# Substitutions in a minibinder against UreE

The target was the urease accessory protein UreE from Paenibacillus.

Target sequence: MIIEQIVTNIESLDKEEISKRHIEKVYLESADLVKRIQRVKTDHGNEIGIRLKDQRDLIAGDILFMDDKNIIMIDVLSDDLIVISPRSLKEMGTIAHQLGNRHLPAQFEDEEMLVQYDYLVEELLKQLEIPFKREERKVKKAFRHIGHSHG

Starting binder sequence: NSSSSLSEEEERQLERETRRYLRRLFRQARFMTREEARQAFYDRIYMLFEFVMRRARSGEAFERQRRFARRLRRRMRREFRRFFRRYFRQ

This is the structural model for those sequences.
Amino acid sequence: MIIEQIVTNIESLDKEEISKRHIEKVYLESADLVKRIQRVKTDHGNEIGIRLKDQRDLIAGDILFMDDKNIIMIDVLSDDLIVISPRSLKEMGTIAHQLGNRHLPAQFEDEEMLVQYDYLVEELLKQLEIPFKREERKVKKAFRHIGHSHG
Amino acid sequence: NSSSSLSEEEERQLERETRRYLRRLFRQARFMTREEARQAFYDRIYMLFEFVMRRARSGEAFERQRRFARRLRRRMRREFRRFFRRYFRQ
């Protein structure tokens, strides 16, 4: 089976549409979400070729295949994260600026800043006295490095 | 104001975390431009040196930390150059 286009995302389906179908999963590390061309196996042992024509990353919950009875979707393995919980816009601005100057990949959810665990980042946060915790969490998107050139 | 040098445990942790960082960088570097990958590598080196050199500001502790940081930087550079030969022209 070769997948050239994502059908939709699981978050776009109603609970009824989901509940009437069996969910078969492709587990990916978050770092592999950037691979538009790759061979993967489902949790049922089925082999799938992904060859996306669109220039986009895979996202957690992306549906590779859907029929009346079955869904095959992307599920992302947990990352070891630092979850940064700044107490103000000033604190968020401070840490986002500092990590951005170092081109560290980050994601933002609500009032949290997410980065992959890094001992030096943890020590910087302790020095700045900005609240954080270390936890395993599934992210929806890959952590992409930020470059100087805009592409 | 801390004046203590890095412990053996802290040095081992920095080595482990540096290897983890390099693995993450190398997994994504083929999807980056050459300059982006190089910049990320240099930013990590600077962050490492900043952290290490803050621990002790003078004396024997300072010199030991400098030697440790230089050894780790040499290892990082060797691994980075080896990776570059495989995925980029130098």

All structures and effects on binding were computed rather than measured, with each outcome resting on a model's assessment of the predicted interface.

## Glu17Lys

Glu17Lys left the binder's predicted hold on UreE far looser than that of the starting design, which remained the incumbent, or best design so far. Glu17, in the binder's first helix, had rested against target Tyr119; with lysine, the binder could not be placed reliably. A long, positively charged side chain may suit this spot poorly.

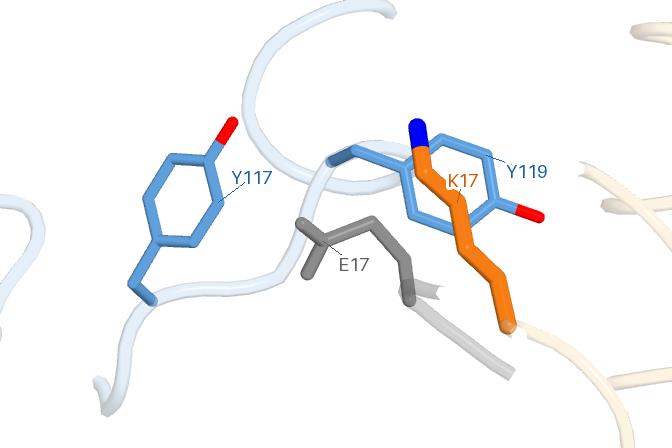
Glu17Lys beside target Tyr117 and Tyr119, with the old side chain in gray, the new one in orange and target residues in blue. Here and below, any dashes link polar atoms that lie close in one sampled model; the text goes by what most predictions agree on, which may be fewer bonds.

## Met32Ile

Swapping in isoleucine for Met32 gave a predicted binder about as good as the incumbent, so methionine stayed. This loop residue had lain against target His145, which the shorter isoleucine only grazed. Binder Gln28 gained a hydrogen bond to the His145 backbone, perhaps offsetting the lost packing.

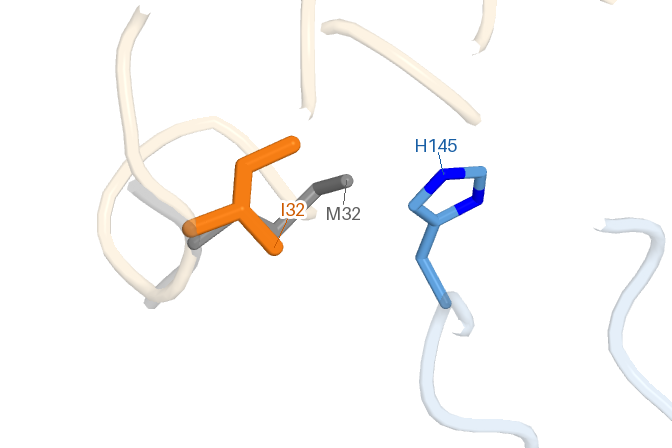
Met32Ile beside target His145.

## Met47Phe

With Met47Phe, the incumbent was outperformed in predicted binding, and the variant replaced it. In the second helix, both side chains met target Arg102, Leu120, Val121 and Leu124, but the larger, stiffer ring probably filled this mostly hydrophobic patch better. Binder Gln28 also gained a hydrogen bond to the target's His145 backbone, while binder Arg24 lost one to target Gln116.

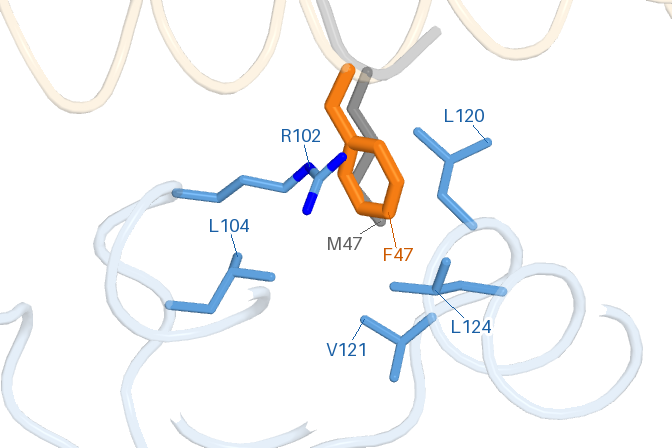
Met47Phe among target Arg102, Leu104, Leu120, Val121 and Leu124.

## Ala37Leu

Ala37Leu left the modelled grip about as it was and was not kept. Neither side chain at this second-helix position made steady contact with UreE, so the added bulk apparently had nothing to engage.

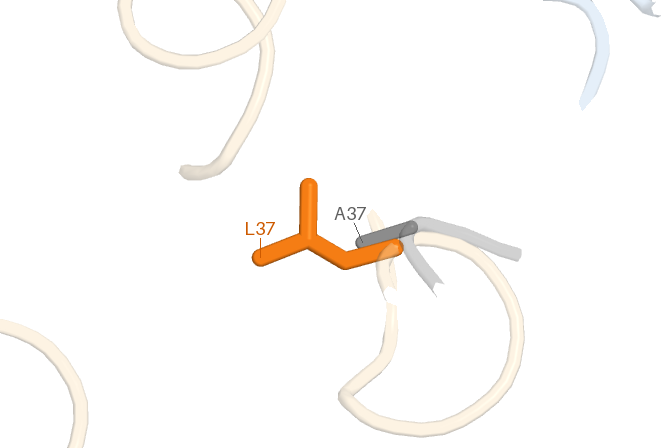
Ala37Leu, with no target residue near enough to be drawn.

## Glu36Gln

Putting glutamine in place of Glu36 made a binder of much the same predicted strength, and the incumbent stood. From the second helix, glutamate had touched target Gly147 and His148 and hydrogen-bonded to the latter's backbone. Glutamine retained only the Gly147 contact, suggesting that His148 contributed little.

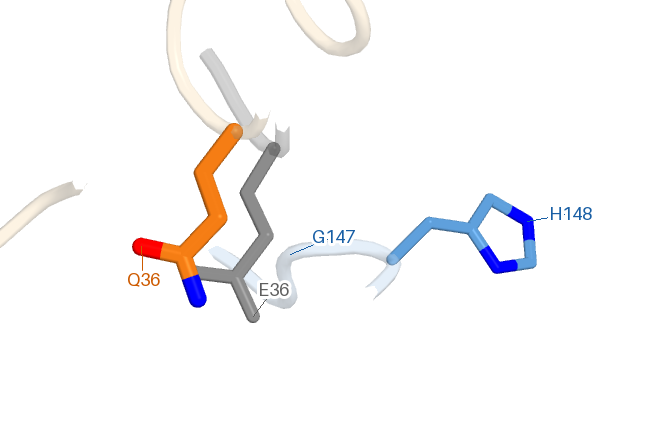
Glu36Gln beside target Gly147 and His148.

## Phe31Tyr

With Phe31Tyr, the incumbent was roughly matched in computed binding and stayed in place. The ring in the binder's loop still lay on target Val34 and now reached Lys35 too. The hydroxyl seemed to be accommodated without benefit.

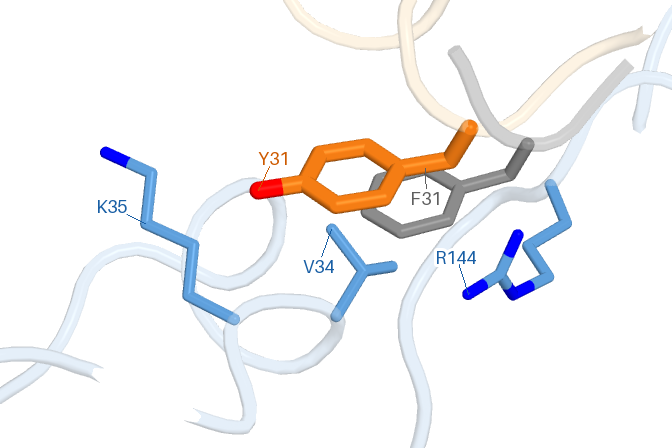
Phe31Tyr near target Val34, Lys35 and Arg144.

## Phe47Gly

Phe47Gly greatly loosened the predicted hold and was dropped. It removed the ring seated against target Arg102, Leu120, Val121 and Leu124, and no dependable binding arrangement remained. Lost hydrophobic packing was the likely cause, possibly compounded by glycine's tendency to destabilize helices.

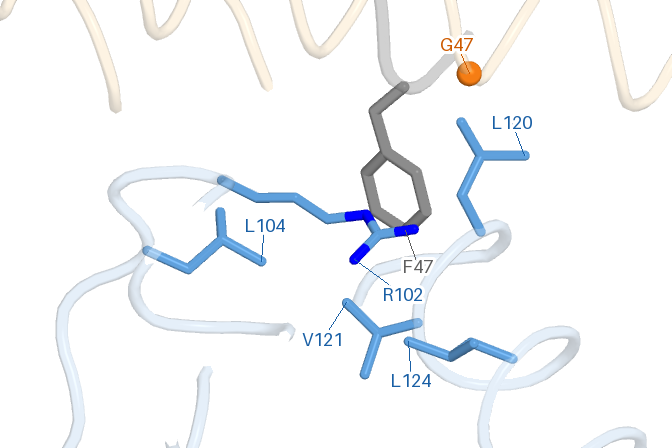
Phe47Gly among target Arg102, Leu104, Leu120, Val121 and Leu124.

## Gln13Phe/Arg24Glu/Leu25His

Swapping in Gln13Phe/Arg24Glu/Leu25His, all in the first helix, gave a far weaker predicted binder, which was discarded. Position 13 still met target Tyr119. However, Glu24 lost arginine's contact with target Gln116 and its hydrogen bond to the Tyr117 backbone, and His25 lost leucine's contact with target His145.

Nearby, binder Arg27 let go of target Ala31 and Asp32, and binder Gln28 of the target's Phe143 backbone. This stretch of helix appeared to disengage, though no single substitution could be blamed.

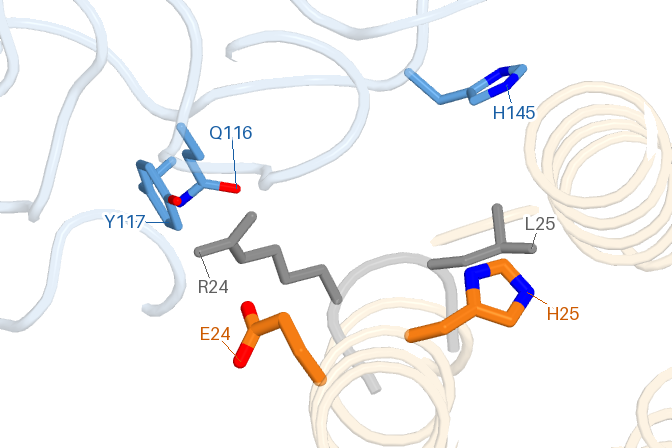
Arg24Glu and Leu25His near target Gln116, Tyr117 and His145.

## Glu17Ile

Against Glu17Ile, the incumbent remained by far the better predicted binder. Where glutamate had leaned on target Tyr119, isoleucine yielded no trustworthy complex. Since both a neutral residue and lysine fared badly, added positive charge could not be the whole explanation; isoleucine's branched bulk may have fitted poorly.

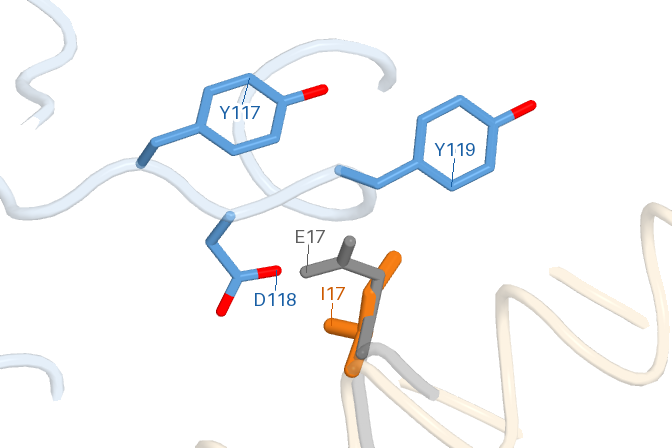
Glu17Ile near target Tyr117, Asp118 and Tyr119.

## Phe31Trp/Ala40Asp/Glu50Met

Phe31Trp/Ala40Asp/Glu50Met left the computed hold far looser and was set aside. Binder Phe31 had covered target Val34, Ala40 had brushed target His145, and Glu50 had formed a salt bridge with target Arg102. The variant had no reliable placement, so the larger ring, the new charge at 40 and the lost salt bridge all remained possible causes.

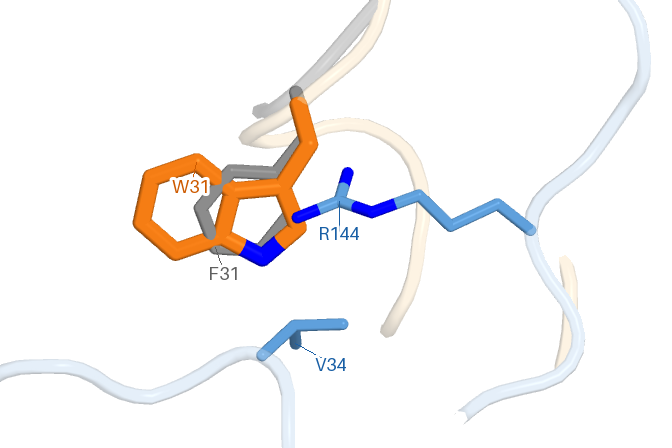
Phe31Trp near target Val34 and Arg144, with the variant laid onto the earlier design's pose.

## Arg38Glu/Asp43Gln/Phe47Met

Introducing Arg38Glu/Asp43Gln/Phe47Met gave a predicted binder about equal to the incumbent, which was retained. In the second helix, position 38 stayed clear of UreE, and Met47 kept the ring's partners. Gln43 still touched target Arg102 but lost aspartate's packing and hydrogen bond with target His103, which binder Ala40 now contacted. Because methionine alone had been inferior to phenylalanine, the other substitutions may have compensated.

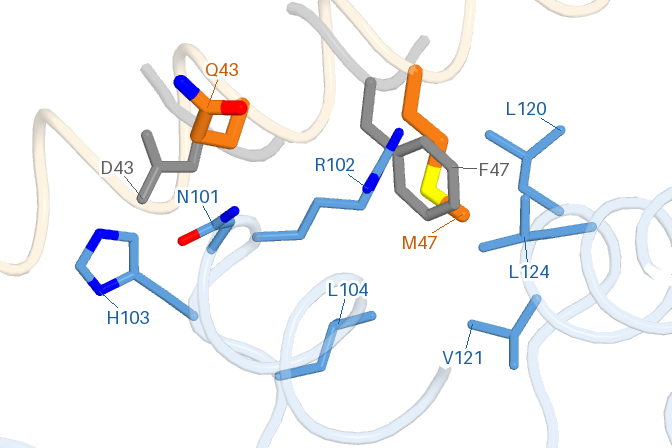
Phe47Met and Asp43Gln near target Arg102, His103, Leu120, Val121 and Leu124.

## Asp43Ala

With Asp43Ala, the incumbent was surpassed in predicted binding, and alanine was carried forward alongside Phe47. It still sat against target Arg102 and His103, although the hydrogen bond to His103 disappeared, as did that from binder Gln28 to the target's His145 backbone. Stripping water from aspartate may have cost more than its hydrogen bond repaid, and alanine also favors helices.

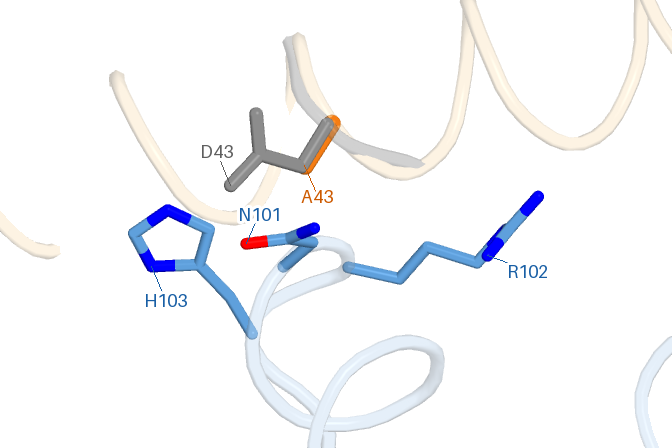
Asp43Ala beside target Asn101, Arg102 and His103.

## Arg20Leu/Tyr21Phe/Thr33Ser

Arg20Leu/Tyr21Phe/Thr33Ser loosened the modelled grip and was not adopted. In the first helix, Leu20 removed a like-charge pairing with target Arg134 but only skimmed target Tyr117. Phe21 lost tyrosine's light contacts with target Leu104, Asp118 and His145, while loop position 33 had no steady partner either way. These modest changes did not clearly explain the decline.

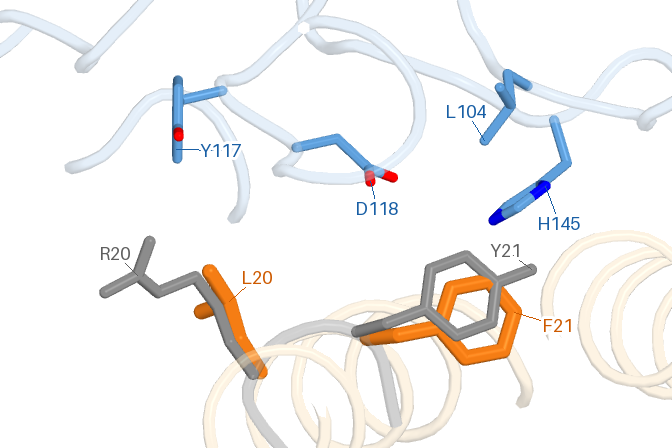
Arg20Leu and Tyr21Phe near target Leu104, Tyr117, Asp118 and His145.

## Met32Arg

Swapping in arginine for Met32 made a weaker predicted binder, so the incumbent stayed. The side chain moved from target His145 to His148, and binder Phe31 came off target Val34. Binder Gln28 picked up target Ala31 and Gln116, and binder Ala29 met target His145. The long, charged residue seemingly shifted the loop into a less favorable arrangement despite these new contacts.

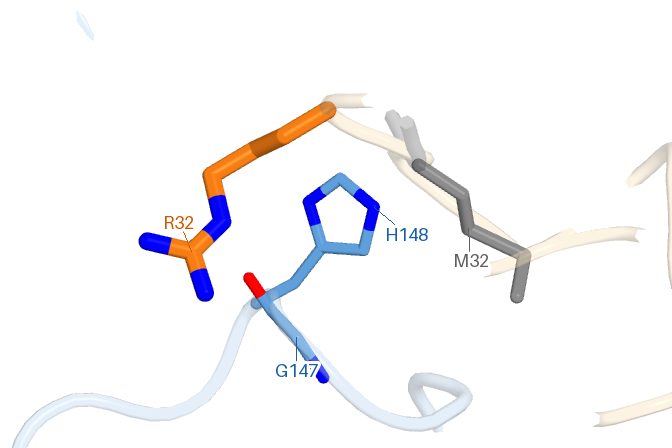
Met32Arg near target Gly147 and His148, with the old binder laid onto the new pose.

## Gln13Glu/Ala40Val/Arg57Gly

With Gln13Glu/Ala40Val/Arg57Gly, the incumbent was about matched in expected binding and kept its place. Glu13 preserved the contact with target Tyr119, and loop position 57 remained off the interface. Val40 pressed against target His103 and His145, which alanine had only brushed, and binder Arg54 added packing with target Gln127. Fuller contact brought no net gain in this combination.

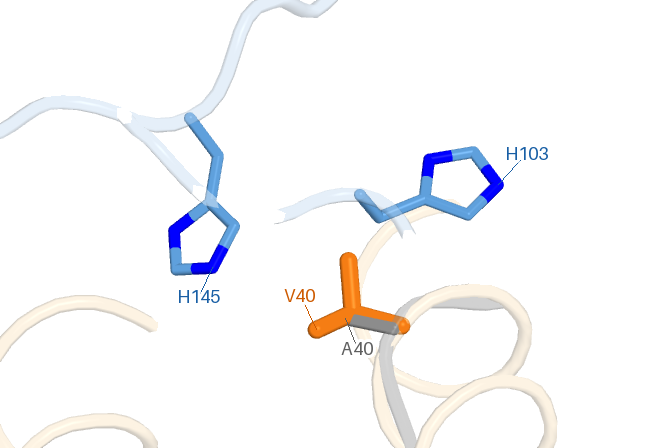
Ala40Val beside target His103 and His145.

## Phe47Tyr

Phe47Tyr left the predicted hold far looser, and phenylalanine was retained. Tyrosine still touched target Arg102 and Leu120 and hydrogen-bonded to the Leu120 backbone, but lost Val121 and Leu124. Binder Ala43 and Glu50 also parted from target Arg102, and binder Arg54 lost its hydrogen bond to target Gln127. Satisfying a hydroxyl in this greasy patch probably displaced the ring and its neighbors.

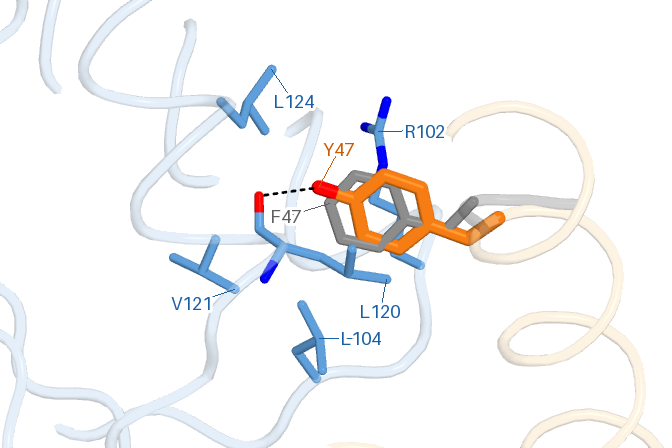
Phe47Tyr among target Arg102, Leu104, Leu120, Val121 and Leu124.

## Glu10Arg/Glu17Ala/Arg73Glu

Bringing in Glu10Arg/Glu17Ala/Arg73Glu gave a stronger predicted binder, which became the incumbent. Position 10, in the first helix, grazed target Tyr119 before and after, and position 73, in the third, had no steady target contact. Ala17 traded glutamate's packing against target Tyr119 for light contact with Asp118 and Tyr119.

A small, helix-favoring residue may fit where lysine and isoleucine did not. The contacts did not explain the gain, however, and the credit belonged to the substitutions jointly.

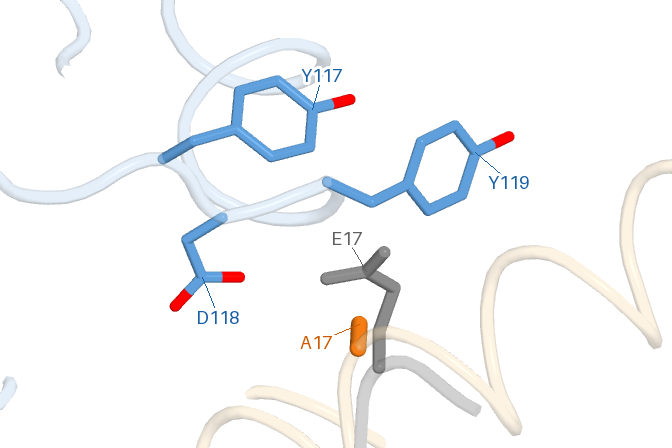
Glu17Ala near target Tyr117, Asp118 and Tyr119.

## Glu10Arg/Glu17Ala/Asp43Ala/Met47Phe/Arg73Glu

The best design overall combined these substitutions. It had a confidently modelled interface and was predicted to bind far better than the starting design.

Final binder sequence: NSSSSLSEERERQLERATRRYLRRLFRQARFMTREEARQAFYARIYFLFEFVMRRARSGEAFERQRRFARRLERRMRREFRRFFRRYFRQ

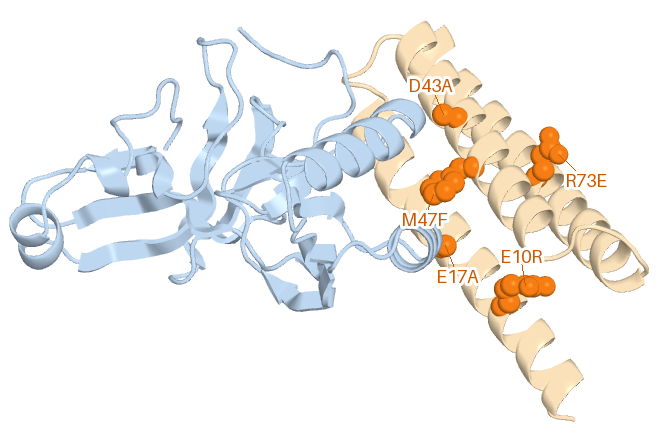
The whole final complex, with the target in pale blue, the binder in pale orange and side chains that differ from the start as orange spheres.

## What the predictions favored against UreE

The clearest preference was for a substantial nonpolar side chain at binder position 47, against target Arg102, Leu120, Val121 and Leu124. Phenylalanine did best and methionine was serviceable, whereas glycine and tyrosine were heavily penalized. One helical turn away, alanine was favored over aspartate at 43. At both positions, the hydrogen-bonding option was the poorer one.

Beside target Tyr119, binder position 17 accepted glutamate or, in combination, alanine. The binder's loop accepted phenylalanine or tyrosine at 31, over target Val34, and preferred methionine or isoleucine to arginine at 32, near target His145.

The predictions also supported keeping binder Arg20, Tyr21, Arg24, Leu25 and Glu50, though these were changed only in groups. Binder Arg27 and Arg44 formed salt bridges with acidic target residues, and binder Phe51 covered target Tyr119, Leu120 and Glu123, but none was tested directly. The substitutions the predictions most clearly argued against were glycine or tyrosine at 47, lysine or isoleucine at 17 and, less severely, arginine at 32.